Client: The target is a microsporidian bis(5'-adenosyl)-triphosphatase, and the site spans its N-terminal segment, nearby loops and a helix toward its C-terminus.

The target sequence is: MEFGDHVIPFDHVIVKTRHSFIFTNIRPFLPLHILASPISRKQRLYELTAEETSDLFNSVRVAMKGLRELCDGFTINIQDGECAGQTVFHAHVHIVPRVAQDLKDNNDIYKEGALDSADRPAREYNEMKEEAMRLREVIGKAFDAEGIYHQKSLQ

My starting minibinder, 87 residues long, is: SDEGNTLPAMIELAARFVAGYPGASDEDFERFVERLQQAVAVRRRKGPRGNREIVKLFAFILERARALGLDDLIRRIYDKHPKVFWR

A model of the two together, with the target as the first chain:
Amino acid sequence: MEFGDHVIPFDHVIVKTRHSFIFTNIRPFLPLHILASPISRKQRLYELTAEETSDLFNSVRVAMKGLRELCDGFTINIQDGECAGQTVFHAHVHIVPRVAQDLKDNNDIYKEGALDSADRPAREYNEMKEEAMRLREVIGKAFDAEGIYHQKSLQ
Amino acid sequence: SDEGNTLPAMIELAARFVAGYPGASDEDFERFVERLQQAVAVRRRKGPRGNREIVKLFAFILERARALGLDDLIRRIYDKHPKVFWR
Repeated sequence: MEFGDHVIPFDHVIVKTRHSFIFTNIRPFLPLHILASPISRKQRLYELTAEETSDLFNSVRVAMKGLRELCDGFTINIQDGECAGQTVFHAHVHIVPRVAQDLKDNNDIYKEGALDSADRPAREYNEMKEEAMRLREVIGKAFDAEGIYHQKSLQ
Repeated sequence: SDEGNTLPAMIELAARFVAGYPGASDEDFERFVERLQQAVAVRRRKGPRGNREIVKLFAFILERARALGLDDLIRRIYDKHPKVFWR
């Protein structure tokens, strides 16, 4: 899957819908920090069609429902445009599951560069693959319960 | 020279390597990675258009490798050369 100038292996994709995909993060800010993006390589949210926009945010909503048993809340963040801190020029939504006291200062997640810091170590392939497999089970069930099309095989 | 050759020559080299795997040696693996890195370097000199061509080429190679059951090759490239996937 293309994500800006990056290439996401199929083993790291959690869900692929008609217009969107959800995938694991190589440098998560907190546990289970995942990304949702339109399949179409468009930089800004306002470049999406209405169908692409609906699919993206419905996918985010359903992913949150699937993750609800694993956390107490969510930070949902979009950095749209370079001045807002966008570093990958492909529209994407950060989905960050939250638990009580997961940050010493809750404002740290909103600081410039927090969600995209290259200072965090990259995860290995199989660690990300195992997380994607776990989250396919959890999130895929939520998509099935909602009756939303998603690709059952990511091969 | 092959360094001056275009995207089609890169695809042909990748297809030959992928078709020869799993019989490929560690030396063949490092040669494949080296050729891929050279193509990336050539395309980066062309700016944003070159970057998009690299992404398309690499996505194509990964799809072909996966279709041939070469998942271990993909994992090896990722773990040893993560900047090929994540720039």

What are your answers based on?

Consultant: Every structure and effect is computed rather than measured, and rests on how a predictive model rates the interface. Each variant is compared with the best design so far, which I call the template.

Client: Imagine a binder that differs from the starting template only by Y78L. How does its affinity compare?

Consultant: Its predicted affinity is far lower. Tyr78, on the binder's fourth helix, nestles against the target's Pro9, His12, Ile26, Tyr125 and Met128. With leucine there is no reliable placement of the binder, perhaps because a shorter, nonaromatic side chain cannot span that patch.

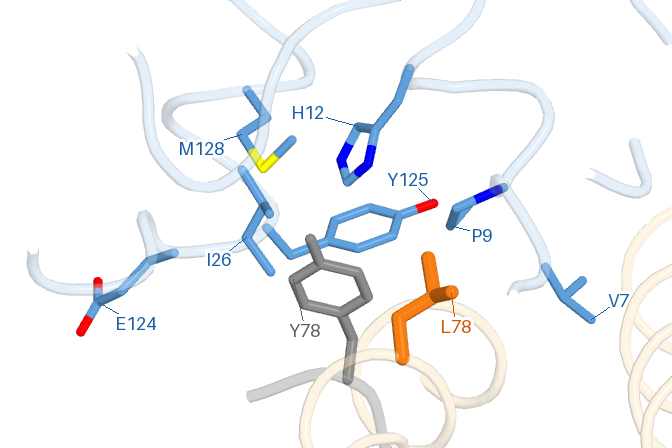
Y78L overlaid on the template's pose near target Pro9, His12 and Tyr125, with the old side chain gray, the new one orange and target residues blue. Dashes in these pictures mark polar contacts in a single prediction; the description keeps to bonds found in a majority of the models.

Client: Is Y78T likely to strengthen binding?

Consultant: No, it is predicted to weaken it, and the binding arrangement is again uncertain. Threonine has a hydroxyl but presumably lacks the ring's reach. The binder keeps Tyr78.

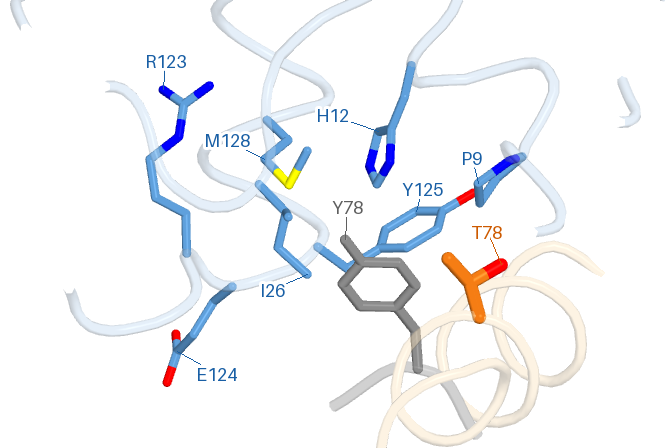
Y78T overlaid on the template's pose, with target Pro9, His12, Ile26 and Tyr125.

Client: True or false: W86H changes binding very little.

Consultant: False; predicted binding improves greatly. In the binder's C-terminal loop, Trp86 lies against target Phe3, His6, Ile8, Phe23 and Ile26, whereas histidine keeps only Ile26. The binder shifts: its Val84 gains a backbone hydrogen bond with target Val7, its Val55 reaches that same valine, and its Leu62 moves from there to target Pro9. Binder Phe58 and Tyr78 lose their packing against target Val7 and Ile26, respectively. The smaller ring may let the whole binder settle better. W86H enters the template.

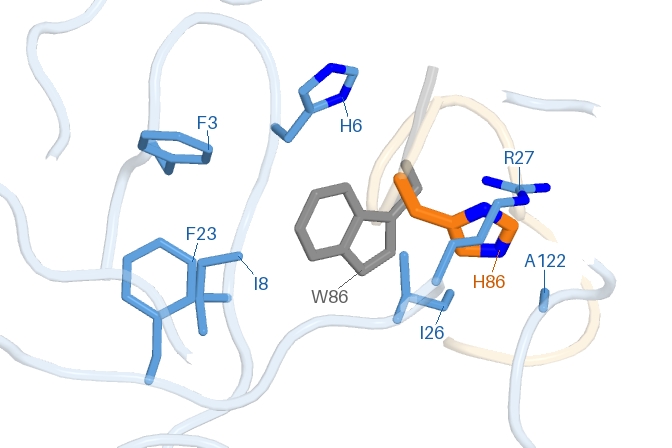
W86H beside target Phe3, His6, Ile8, Phe23 and Ile26.

Client: How does A59I affect the thermodynamic favourability of binding?

Consultant: It goes up in the prediction. Ala59, on the binder's third helix, only grazes target Val7, while isoleucine rests against both Val7 and Glu2. The larger hydrophobic side chain probably fills spare room over the target's strands. This mutation is carried forward too.

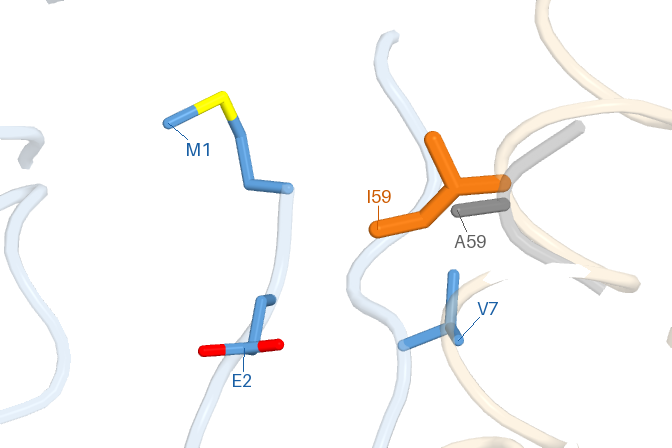
A59I with target Met1, Glu2 and Val7.

Client: Suppose the only change to this template is I74K. What happens to affinity?

Consultant: It is expected to be much lower. Ile74, on the binder's fourth helix, leans on target Tyr125, and the lysine variant has no dependable pose. A flexible, charged side chain is likely a poor substitute for a compact hydrophobic one against that ring. Isoleucine stays.

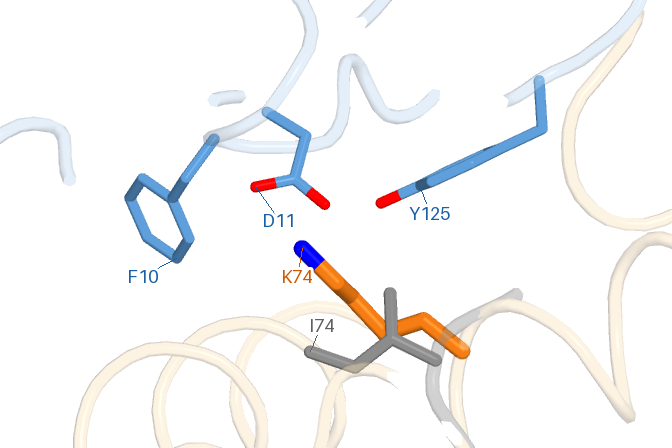
I74K overlaid on the template's pose near target Phe10, Asp11 and Tyr125.

Client: Would R31A make binding stronger?

Consultant: No, it is predicted to be neutral. Position 31 is on the binder's second helix, where neither arginine nor alanine makes lasting contact with the target. A hydrogen bond appears between the backbone of binder His86 and target Arg27, without evident benefit, so the template stands.

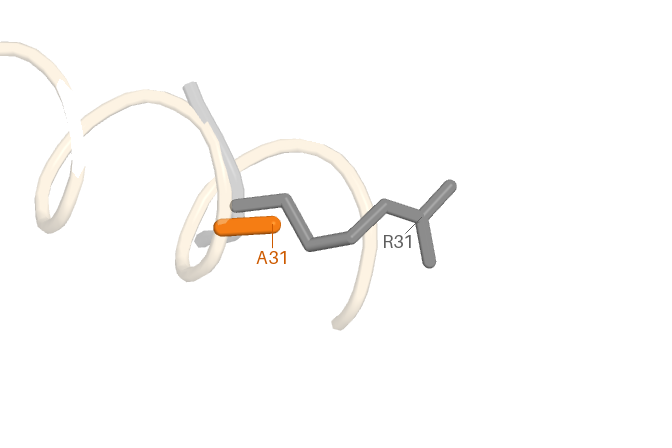
R31A, with no target residue near enough to draw.

Client: True or false: Y78F together with R87N makes little difference.

Consultant: False; modelled binding deteriorates. Phenylalanine retains the tyrosine's contacts with target Pro9, His12 and Tyr125 and adds Ile26 and Met128. At the binder's tip, Arg87 makes a backbone hydrogen bond to target Arg27 despite their like charges, while asparagine merely brushes target His6 and Arg27. Losing the hydroxyl or that bond could be responsible, but this variant cannot separate them. The pair is not adopted.

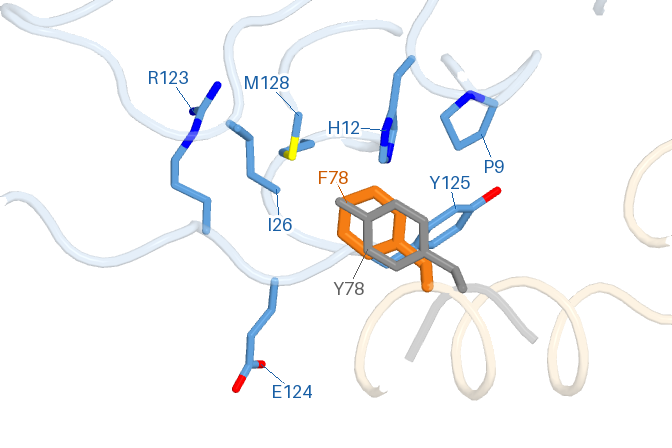
Y78F among target Pro9, His12, Ile26, Tyr125 and Met128.

Client: What does F85S do to the favourability of binding?

Consultant: Computed favourability falls sharply. Phe85, in the binder's terminal loop, covers target Val7 and Pro9, and with serine no convincing complex emerges. Those nonpolar residues probably need a broad hydrophobic partner, which a small polar side chain cannot provide. Phenylalanine stays.

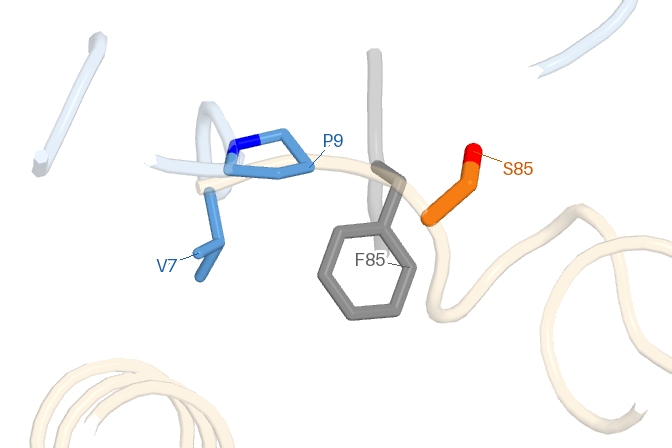
F85S overlaid on the template's pose beside target Val7 and Pro9.

Client: Picture the template with just R75T. How does affinity compare?

Consultant: Predicted affinity is roughly unchanged. Arg75, on the binder's fourth helix, lies along target Tyr125, whereas threonine hardly reaches Tyr125 or Asn126. The arginine's packing therefore seems dispensable, though with nothing gained the template keeps it.

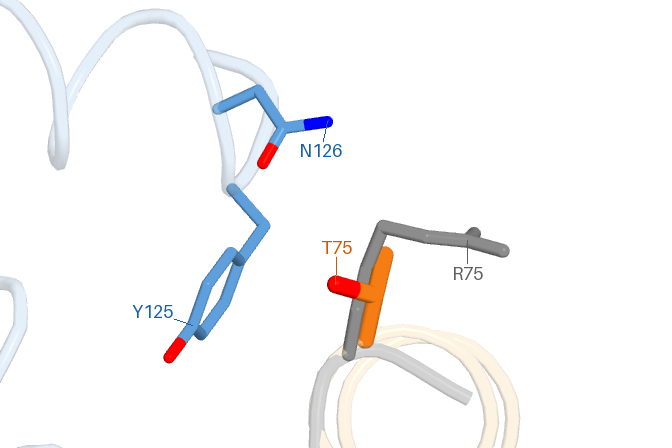
R75T next to target Tyr125 and Asn126.

Client: Is N51M likely to tighten binding?

Consultant: No, the prediction is neutral. Asn51, on the binder's third helix, both touches and hydrogen-bonds to target Asp5. Methionine preserves the contact without the bond, which suggests that this bond adds little, perhaps because water can satisfy the aspartate just as well. The mutation is left out.

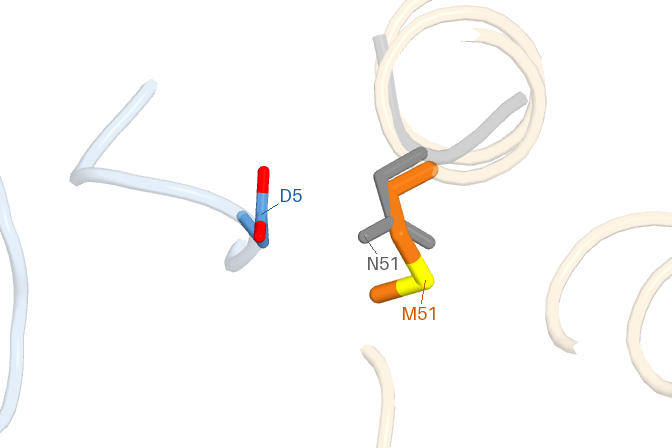
N51M beside target Asp5.

Client: True or false: combining R66M and V84E leaves binding much as it is.

Consultant: False; predicted binding deteriorates badly. In the template, Arg66 on the binder's third helix meets target Phe10 and Gln155, and the binder's loop residue Val84 pairs its backbone with target Val7. The variant cannot be placed with confidence. Methionine might lose the arginine's contacts, or glutamate's charge might unsettle the loop, but neither mutation is tested alone. Both are dropped.

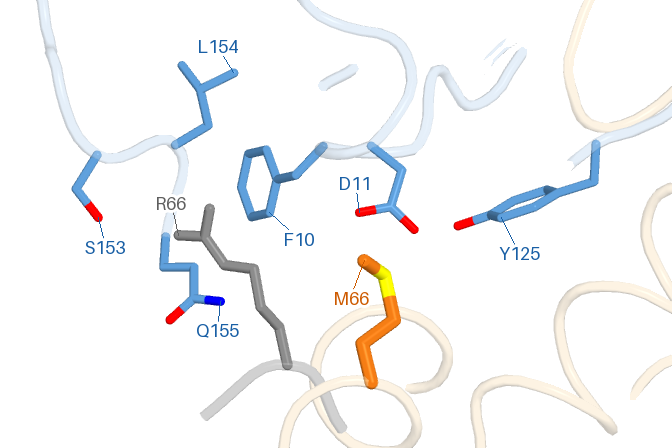
R66M near target Phe10, Asp11, Ser153, Leu154 and Gln155.

Client: How is favourability affected by L62Y with Y78W?

Consultant: It goes down steeply in the model. Binder Leu62 touches target Pro9; tyrosine also reaches target Phe10 and hydrogen-bonds to its backbone. Tryptophan at 78 keeps the existing contacts and adds target Ile26, Glu124 and Met128, plus a bond to the Arg123 backbone. Binder Asp79 also engages target Glu124 and Tyr125. However, binder Val84 loses its backbone bond to target Val7, and binder Phe85 leaves target Pro9. My inference is that extra bulk on the helices pries the loop away. The template is unchanged.

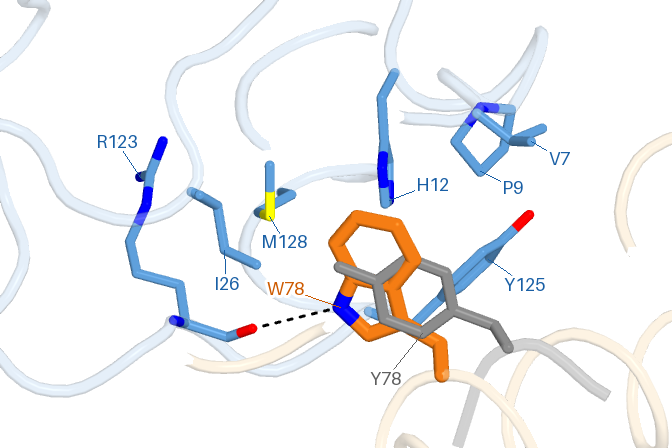
Y78W among target Pro9, His12, Ile26, Arg123, Tyr125 and Met128.

Client: Imagine D79E as the sole mutation. Is affinity higher or lower?

Consultant: It is predicted to be comparable. Asp79, on the binder's fourth helix, sits near the negatively charged target Glu124. Glutamate is longer but leaves the same like charges side by side, which may be why little changes. A new contact between binder Arg87 and target Asp116 brings no clear gain, and aspartate stays.

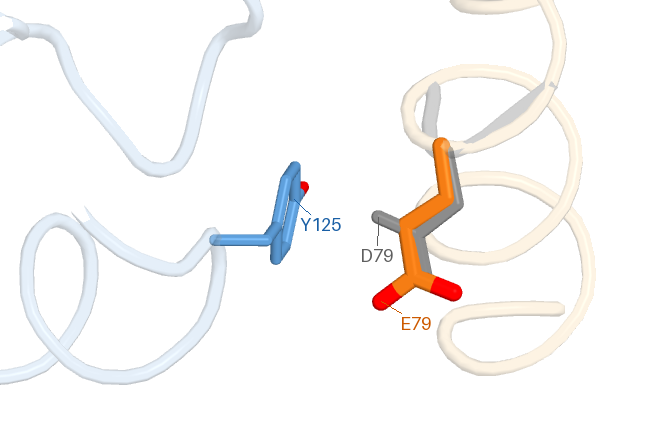
D79E with target Tyr125.

Client: Are N5Y and I74K together likely to strengthen binding?

Consultant: No, they are expected to weaken it severely, and no trustworthy pose results. Asn5, in a loop near the binder's N-terminus, has no stable target contact, while binder Ile74 sits against target Tyr125. Since I74K alone is already very damaging, it could explain the loss, and N5Y evidently does not rescue it. Neither is kept.

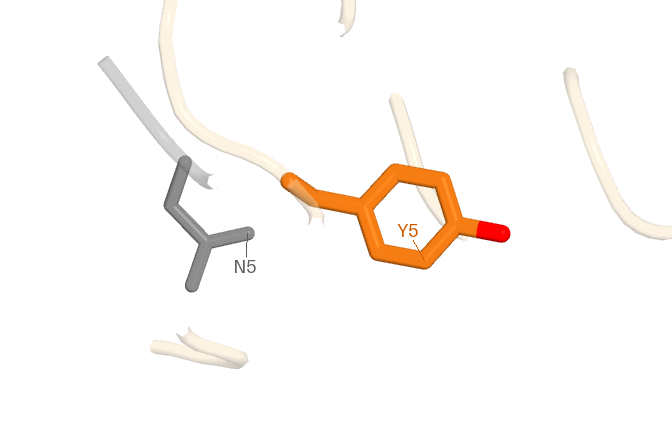
N5Y overlaid on the template's pose, with no target residue close enough to show.

Client: True or false: F58Q plus I59R has little effect.

Consultant: False; computed binding is far poorer. On the binder's third helix, glutamine at 58 packs against target Val7, which phenylalanine only skims. Arginine at 59 keeps isoleucine's contacts with target Glu2 and Val7 and adds a salt bridge to Glu2. Binder Leu62, Arg75 and Asp79 gain contacts too. Yet binder Val84 loses its backbone bond, and binder Phe85 comes off target Val7 and Pro9. Again, gains along the helices apparently cannot repay a loosened loop, whichever mutation causes it. The pair is set aside.

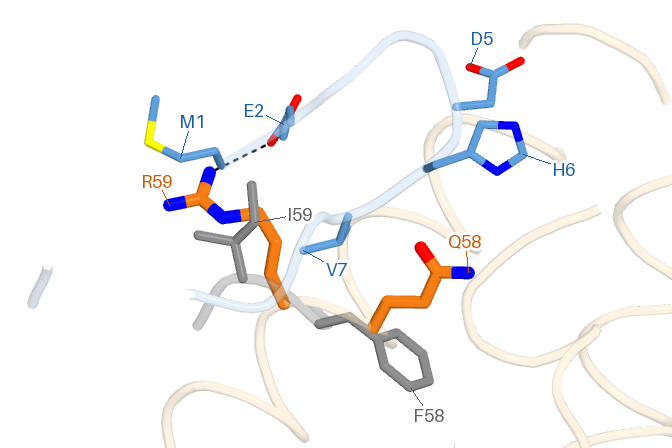
F58Q and I59R with target Glu2, Asp5, His6 and Val7.

Client: What happens to favourability with V84A and F85V?

Consultant: It is predicted to drop a long way. Binder position 84 gives up its backbone bond to target Val7, and position 85 its packing over target Val7 and Pro9, leaving only glancing contacts. Alanine has the same backbone groups as valine, so the side chains here probably help hold the loop in place for pairing. Neither mutation is retained.

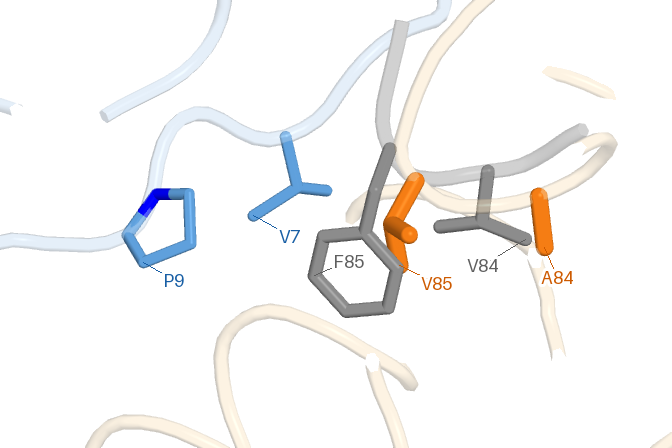
V84A and F85V beside target Val7 and Pro9.

Client: Consider a variant with only F85Y. How does its affinity compare?

Consultant: Modelled affinity is much lower. Where phenylalanine covers target Val7 and Pro9, tyrosine scarcely meets His6 and Val7. A new backbone hydrogen bond from binder His86 to target His6 does not compensate. The added hydroxyl may be too bulky or too polar for this spot, so the binder keeps Phe85.

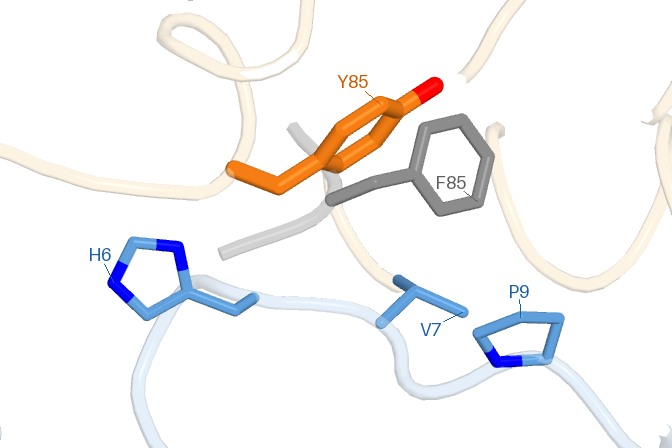
F85Y near target His6, Val7 and Pro9.

Client: Is G20A with R87N likely to strengthen binding?

Consultant: Yes, that is the prediction, and both join the template. Position 20, on the binder's first helix, has no persistent target contact either way, though alanine may steady the helix. Binder Asn87 keeps the backbone bond to target Arg27, removes the positive charge beside it, and hydrogen-bonds to target His6. Neither mutation is isolated, and R87N also occurs in the poorer variant with Y78F, so the credit belongs to the pair.

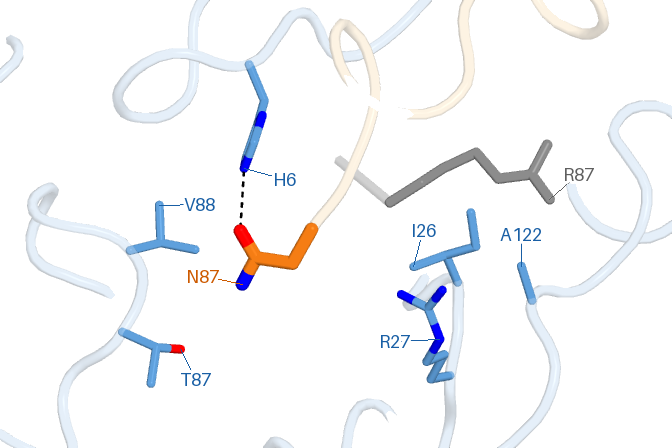
R87N with target His6, Ile26 and Arg27.

Client: Which design comes out best overall?

Consultant: The one carrying G20A, A59I, W86H and R87N. It is predicted to bind far better than the starting design, with a confidently modelled interface.

Its sequence is: SDEGNTLPAMIELAARFVAAYPGASDEDFERFVERLQQAVAVRRRKGPRGNREIVKLFIFILERARALGLDDLIRRIYDKHPKVFHN

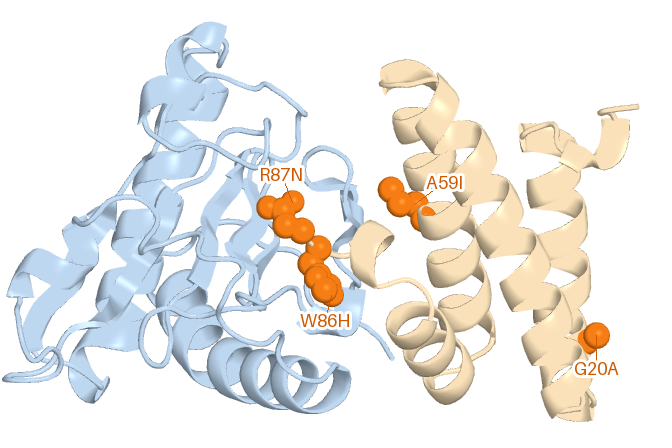
The whole final complex, with the target pale blue, the binder pale orange and the side chains that differ from the start as orange spheres.

Client: What does this target want from a binder?

Consultant: The predictions favour a terminal loop lying closely along the target's N-terminal strand, with binder Val84 bonded backbone to backbone with target Val7, and binder Phe85 covering target Val7 and Pro9. Neither serine nor tyrosine replaces that phenylalanine. Next to it, histidine is preferred to tryptophan at 86, and asparagine at 87 is favoured when accompanied by alanine at 20.

On the binder's helices, they favour hydrophobic isoleucines at 59, over target Glu2 and Val7, and at 74, against target Tyr125. Position 78 does best as a tyrosine bridging target Pro9, His12 and Tyr125. Binder positions 31, 51, 75 and 79 tolerate the substitutions tried.

They disfavour lysine at 74, smaller nonaromatic residues at 78, and R66M combined with V84E. They also argue against adding bulk or a salt bridge along the helices when the price is the loop's hold on target Val7 and Pro9.